Client: The target is an Asp23/Gls24 family envelope stress response protein from Mycoplasmatota.

Target sequence: MNEKKSFVLDLFIDAIKTSPGIKEIIGLEENYDKDKKEDKLNVEYINNAWDLSVSLIILKNANCKDILNSISSLLNYRFKQEKLKLGKINIYIEGISND

Starting minibinder: MNEEKEKEEEEDDLNKILTVKLTYDFINGKKEYYLEPVKEKNKGGKTPVEEAIIAFFFLFDDPKDFKKELRKKLPKEYDDEFEELIEELEKEVQ

Backbone model:
């Protein structure tokens, strides 16, 4: 479970980093409190599928629909390759960077 | 100006509780967008009501749809407070 969770988490992070318009993935900084990390970036296996959740700071003028579409398309492709089942993605926009 | 400071402190607490949530349900093939309160799980995030409104604006292709959905989700006491921000956002689309 921990090894599979870590692998799925890495897939999720990779998809997010590939999407344009994202300034910061909250909870990925080394100084972030370990106990609070799962509140801001988490993957869970529920009902035979993976549910994914992330909190982001996006760039000014970033298109939130494009961000969701990009992340979901990349994840759908990668999860199909790994024979993993996707459940739901939750993306929280917690801030906008003005520069 | 002391009275404005006291008001801003109380409004700051309210401003830290709203965020934009994007959901894609792969099982049902459904995308949903929300402007909702974020409770204690948003303690590390600094998402004032203005930033939440800006993020919500960019979910819509048509400013009319944005204003319609915003009015459904934002408490009435904020309608006048954010009118200027809404007008500025509409100018950026033009």
């Amino acid at each position: 479970m921990n090894e599979k969770k870590s692998f799925v988490l890495d897939l999720f992070i990779d998809a997010i980093k590939t999407s344009p318009g994202i300034k910061e993935i909250i909870g990925l900084e080394e100084n972030y409190d370990k106990d609070k990390k799962e509140d801001k970036l988490n993957v869970e296996y529920i009902n035979n599928a993976w549910d994914l959740s992330v909190s982001l700071i996006i760039l000014k003028n970033a298109n939130c629909k494009d961000i969701l579409n990009s992340i979901s398309s990349l994840l759908n492709y990668r999860f199909k390759q790994e024979k993993l089942k996707l459940g739901k993605i939750n993306i929280y926009i917690e801030g906008i960077s003005n520069d | 100006m002391n009275e404005e400071k006291e008001k801003e402190e109380e409004e700051d607490d309210l401003n830290k509780i709203l965020t934009v949530k994007l959901t894609y349900d792969f099982i049902n093939g459904k995308k949903e967008y929300y402007l909702e309160p974020v409770k204690e799980k948003n303690k590390g995030g600094k998402t004032p009501v203005e930033e939440a409104i800006i993020a919500f604006f960019f979910l819509f292709d048509d400013p009319k749809d944005f204003k319609k959905e915003l009015r459904k989700k934002l408490p009435k006491e904020y309608d006048d407070e954010f009118e200027e921000l809404i007008e500025e956002l509409e100018k950026e689309v033009q």

Consultant: Every structure and outcome here is a computed prediction, with no experiment behind it.

Client: Take the binder with F to L at position 26 and K to D at position 31. F26, in a loop, touches target S72, N76, L86, G87 and I89; K31 meets target L68 and hydrogen-bonds to N69. Is this variant predicted to bind worse than the start?

Consultant: Yes, far worse, with no reliable placement on the target. Leucine may underfill the ring's site, and the short, acidic aspartate may not reach N69, but either mutation could be responsible.

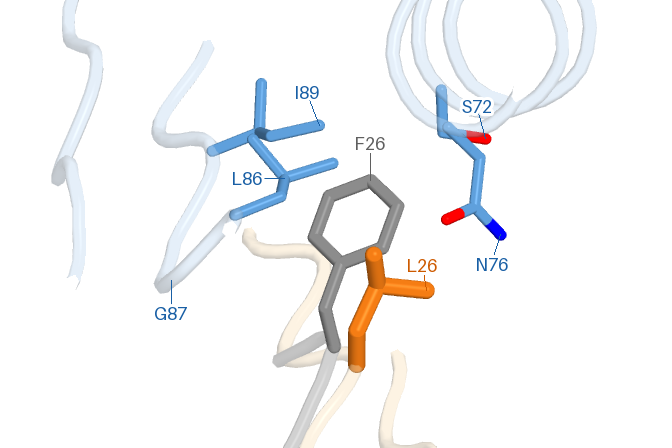
F to L at position 26 near target S72, N76, L86, G87 and I89, with the old side chain gray, the new orange and target residues blue. Dashes in these pictures mark polar contacts in a single prediction; the text counts only contacts that most of the models share.

Client: Consider L to M at position 22 and V to R at position 38. L22, on the first strand, nestles against target C64, L68, I91 and I93; V38 has no lasting contact. Before I order this, is it expected to hurt binding?

Consultant: No, it should help, and it becomes the parent sequence. M22 keeps those contacts and the backbone bond to target I91. R38 forms a salt bridge with target E94, though near the like-charged K40. Methionine's flexible fit or the new charge pair could explain the gain.

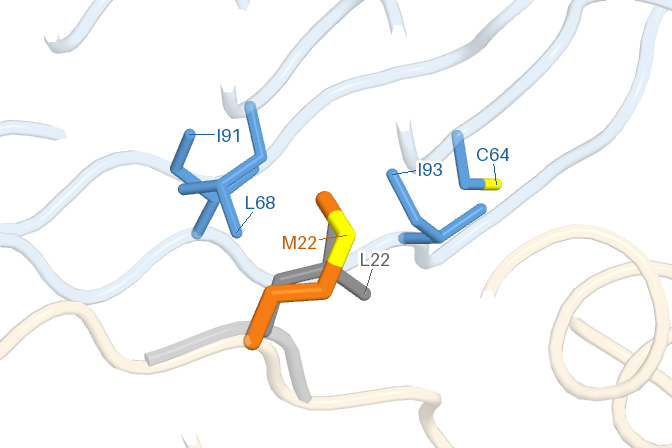
L to M at position 22, beside target C64, L68, I91 and I93.

Client: K43 makes no stable contact, while L59, on the second helix, rests against target C64 and K65. Do K to R at position 43 and L to S at position 59 impair predicted binding?

Consultant: Yes, it is impaired. R43 pairs with target E24, but S59 loses C64. Giving up leucine's nonpolar cover probably costs more than the salt bridge returns.

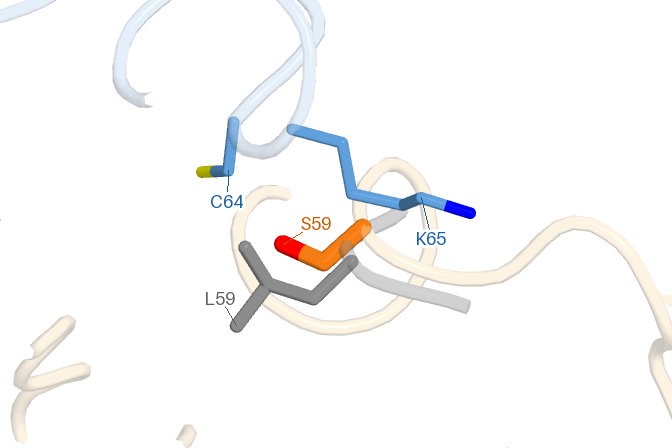
L to S at position 59, beside target C64 and K65.

Client: K21 lies across target N90 and Y92, and R38 pairs with target E94. With K to P at position 21 and R to I at position 38, is the variant predicted to be the better binder?

Consultant: No, far worse, without a dependable bound structure. Proline likely distorts the strand that pairs with the target, although isoleucine also removes the salt bridge.

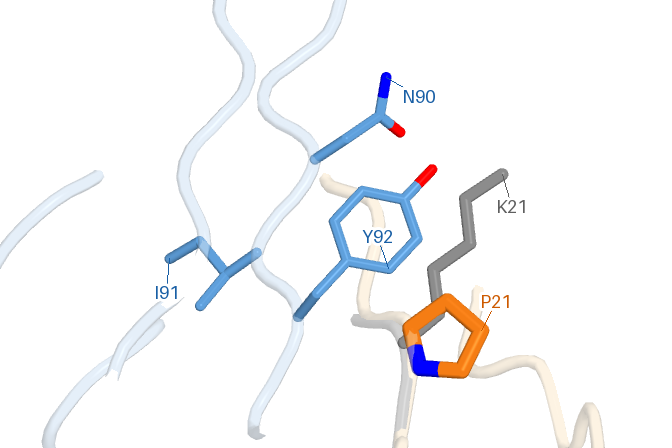
K to P at position 21, beside target N90, I91 and Y92.

Client: Y33 only brushes target L68, and E51 grazes target I96. Were the binder to carry Y to F at position 33 and E to F at position 51, how would it fare?

Consultant: Likely far worse than the parent sequence. F33 settles against L68 and F51 against target G95 and I96, but binder T47 loses its hydrogen bond to G95 and T19 leaves target Y92. The bulky F51 may displace its neighbors, so added contact need not mean better fit.

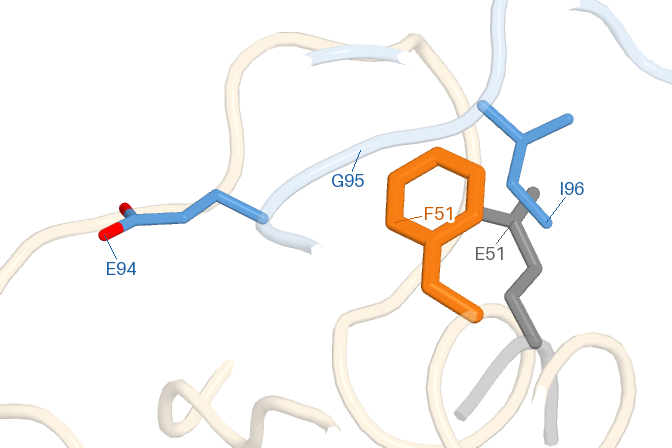
E to F at position 51, beside target E94, G95 and I96.

Client: T19 touches target Y92, T23 hydrogen-bonds to target N90, and K43 has no regular partner. Do T to V at position 19, T to Q at position 23 and K to R at position 43 improve predicted binding, or are they a liability?

Consultant: They improve it, giving the new parent sequence. V19 contacts both Y92 and target E94, Q23 keeps the N90 bond, and R43 finds no stable partner. Valine suits a strand and an aromatic neighbor, but its share of the gain is unknown.

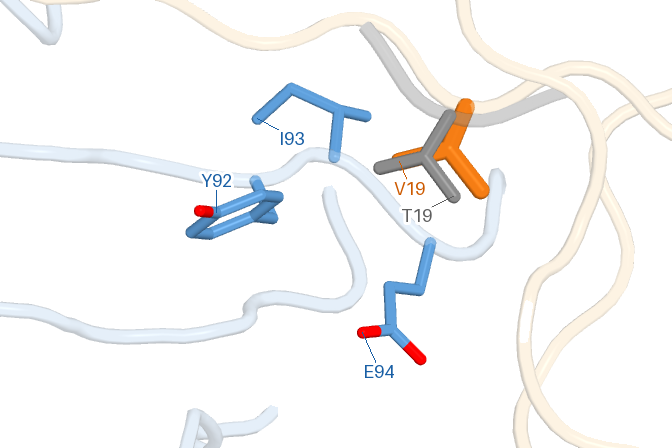
T to V at position 19, beside target Y92, I93 and E94.

Client: R38 now just skims target E94, and L59 covers target C64 and K65. Is the variant with R to K at position 38 and L to F at position 59 predicted to bind worse?

Consultant: Yes, far worse. K38 forms a salt bridge with E94 while sitting near target K40. F59 keeps only C64, and binder T47 loses target G95 and I96. The rigid ring may fit poorly and shift the binder.

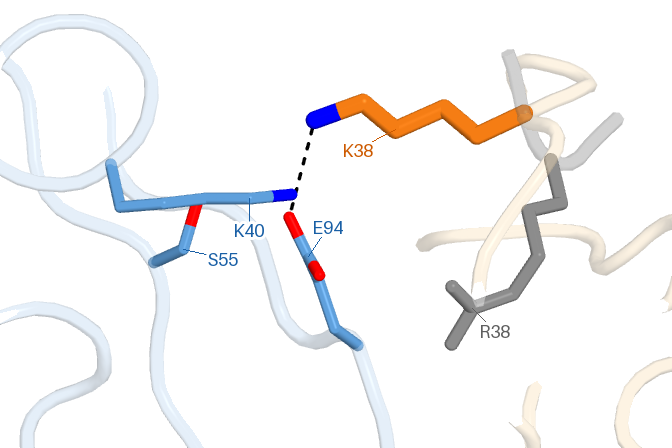
R to K at position 38, near target K40, S55 and E94.

Client: T47, in a loop, hydrogen-bonds to the backbone of target E94 and G95 and touches I96; I86, on the fourth helix, has no lasting target contact. Would you expect T to L at position 47 and I to V at position 86 to hurt binding?

Consultant: No, they are predicted to help, and both enter the parent sequence. L47 trades those hydrogen bonds for packing against target I93, G95 and I96. Covering this nonpolar patch is the likelier explanation, as V86 stays off the interface.

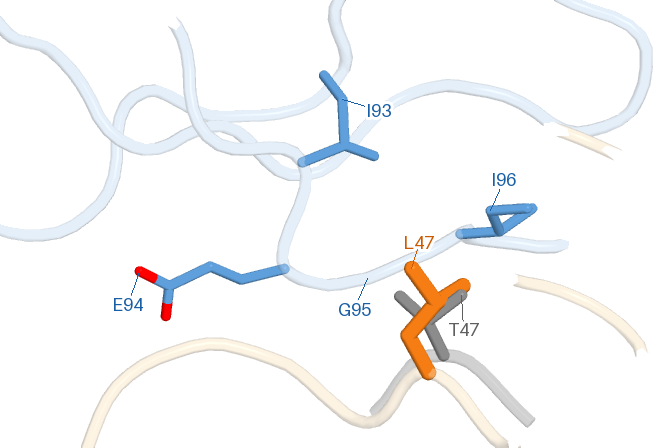
T to L at position 47, beside target I93, E94, G95 and I96.

Client: Y24 touches target S72 and pairs with the I89 backbone; G45 lightly contacts target I57, E94 and G95; L59 meets target C64 and K65. Do Y to F at position 24, G to D at position 45 and L to S at position 59 impair modelled binding?

Consultant: Yes, severely. F24 preserves its contacts, D45 just brushes E94, and S59 hardly reaches its neighbors. Binder L47 also loses target I93, and V19 loses E94. I suspect the serine, which appeared in an earlier setback.

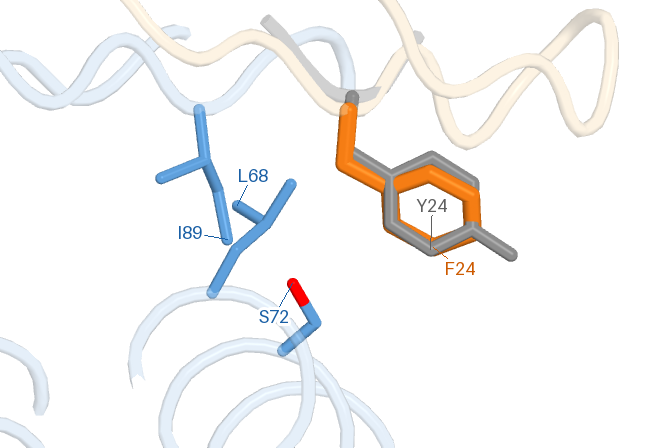
Y to F at position 24, near target L68, S72 and I89.

Client: I17 has no stable contact, and G45 grazes target I57, E94 and G95. With I to Y at position 17 and G to D at position 45, is the variant predicted to bind better?

Consultant: No, comparably, so the parent sequence stays. Y17 finds no partner. D45 leans against I57 but approaches the like-charged target E24, effects that may cancel.

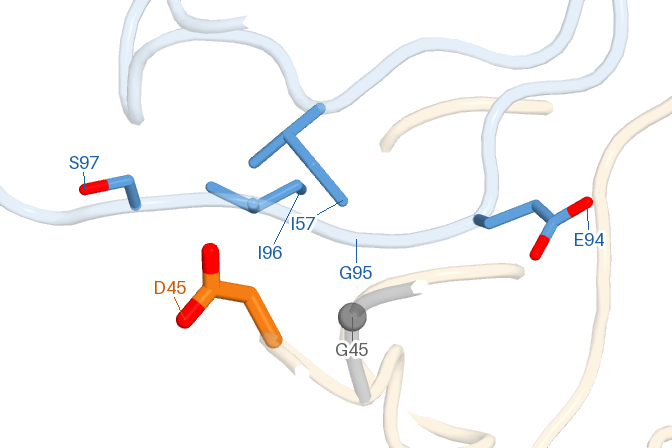
G to D at position 45, near target I57, E94, G95, I96 and S97.

Client: K21 touches target N90 and Y92, E40 has no regular partner, and K46 bonds backbone to backbone with target E94. How would K to F at position 21, E to F at position 40 and K to H at position 46 fare?

Consultant: Likely worse than the parent sequence. F21 and H46 keep the same contacts and F40 adds none, so the contacts leave this loss unexplained.

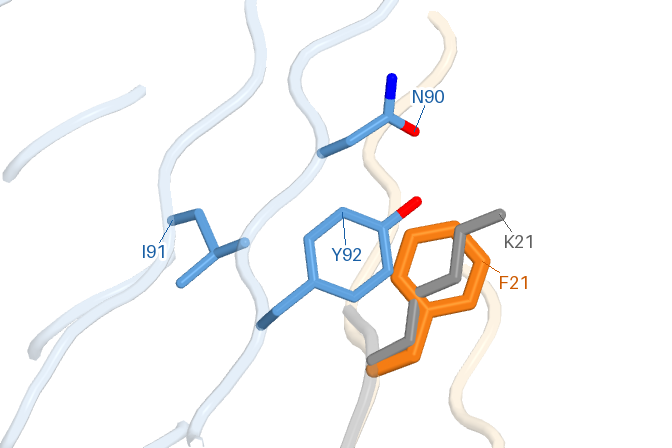
K to F at position 21, beside target N90, I91 and Y92.

Client: V20 sits against target I93 and pairs with its backbone; D25 touches target K88. Do V to W at position 20 and D to W at position 25 improve predicted binding, or are they a liability?

Consultant: A large liability, with no credible complex emerging. Tryptophan at either site may crowd the paired strands, and W25 also removes a negative charge beside K88.

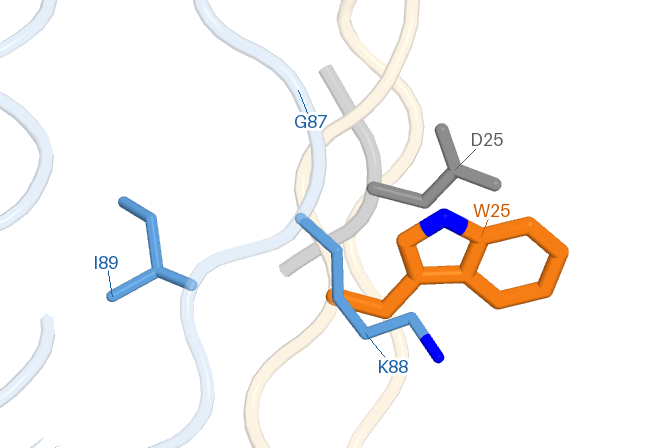
D to W at position 25, beside target G87, K88 and I89.

Client: Y24 meets target S72 and I89, and A55 just reaches target C64. Is the variant with Y to F at position 24 and A to N at position 55 predicted to bind worse?

Consultant: No, it is equivalent, and the parent sequence stands. F24 keeps both contacts, while N55 meets C64 more fully. The tyrosine hydroxyl appears dispensable.

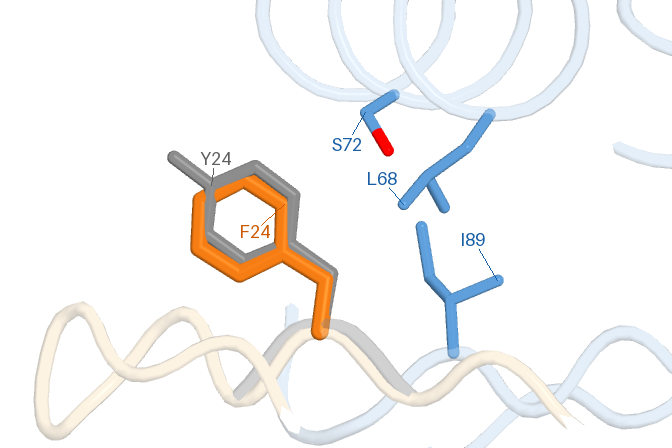
Y to F at position 24, near target L68, S72 and I89.

Client: V20 contacts target I93, G45 skims target I57, E94 and G95, and L59 covers target C64 and K65. Before I order V to I at position 20, G to D at position 45 and L to S at position 59, should I expect them to hurt?

Consultant: Yes, predicted binding suffers. I20 holds I93, and D45 touches I57 and bonds to the target I96 backbone, though near target E24. S59 hydrogen-bonds to the C64 backbone and touches K65, but binder D61 loses its salt bridge to K65 and K21 leaves target N90. Since D45 was tolerated in another variant, serine is again the main suspect.

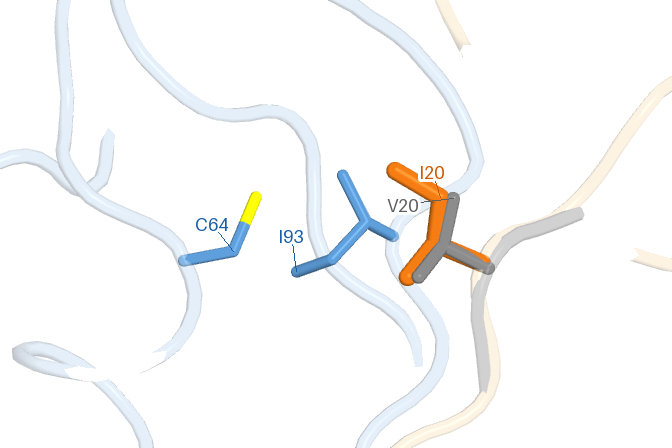
V to I at position 20, near target C64 and I93.

Client: R43 brushes target G27, and L47 covers target I93, G95 and I96. Do R to K at position 43 and L to I at position 47 impair predicted binding?

Consultant: Yes, they do. K43 has no lasting contact, while I47 keeps the patch and adds target E94. The contacts offer no clear reason, though isoleucine's branching near the backbone may suit this loop less well.

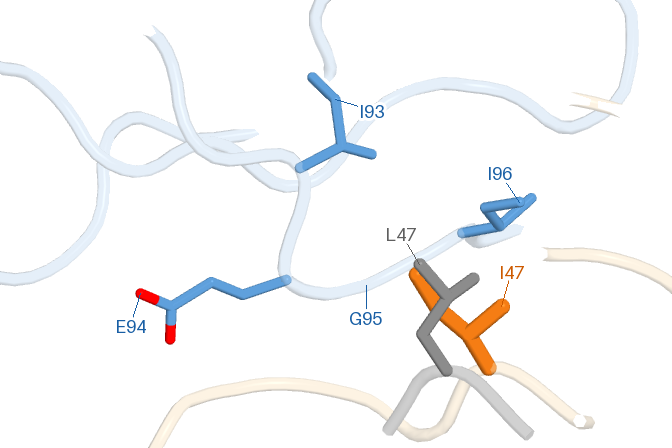
L to I at position 47, beside target I93, E94, G95 and I96.

Client: G44 grazes target I26 and I57, and L59 lies against target C64 and K65. With G to S at position 44 and L to E at position 59, is the variant predicted to be the better binder?

Consultant: No, far worse. S44 only brushes I57, while E59 touches C64 and K65 and hydrogen-bonds to their backbones. Partly burying a charge may cost more than those bonds repay, or the loop may need glycine's flexibility.

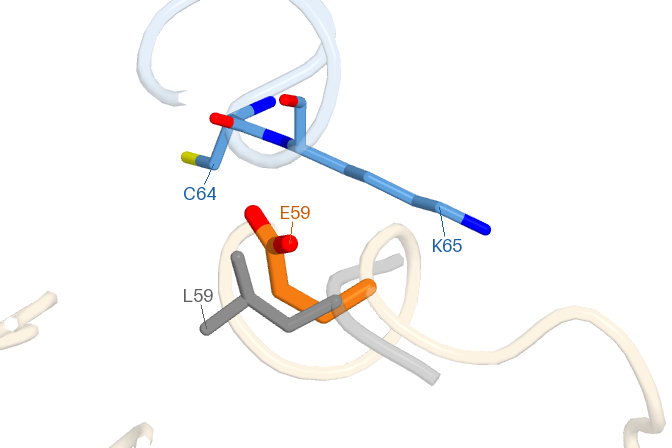
L to E at position 59, beside target C64 and K65.

Client: Which design is best overall?

Consultant: The one carrying V19, M22, Q23, R38, R43, L47 and V86. It is predicted to bind far better than the start, with a confidently modelled interface.

Final sequence: MNEEKEKEEEEDDLNKILVVKMQYDFINGKKEYYLEPRKEKNRGGKLPVEEAIIAFFFLFDDPKDFKKELRKKLPKEYDDEFEELVEELEKEVQ

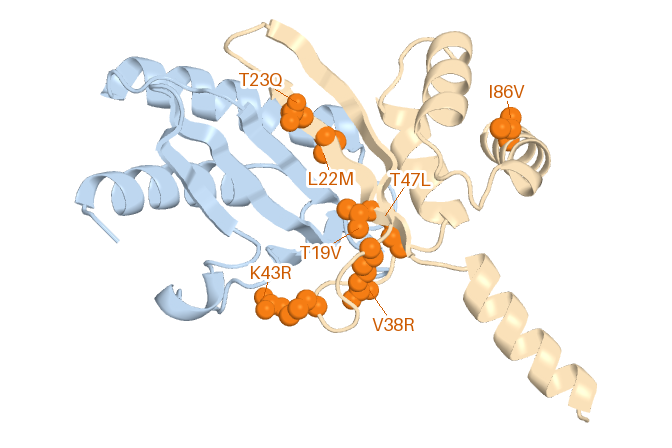
The whole final complex, with the target pale blue, the binder pale orange and side chains that differ from the start as orange spheres.

Client: What does this target want from a binder?

Consultant: The predictions favor backbone pairing from binder positions 20, 22, 24 and 26 to target I93, I91, I89 and G87, extended by position 46 to E94. They favor compact valines at binder positions 19 and 20, methionine at 22 against target C64 and L68, tyrosine or phenylalanine at 24, and phenylalanine at 26. Leucine suits position 47, over target I93 and I96, and position 59, over C64 and K65. Polar support comes from binder Q23 to target N90, K31 to N69, and D61 to K65.

They disfavor proline or tryptophan in the pairing strand, a bulky ring at binder position 51, and replacing L59: every variant with serine, phenylalanine or glutamate there fares worse. Because all mutations come in combinations, these individual preferences remain inferences.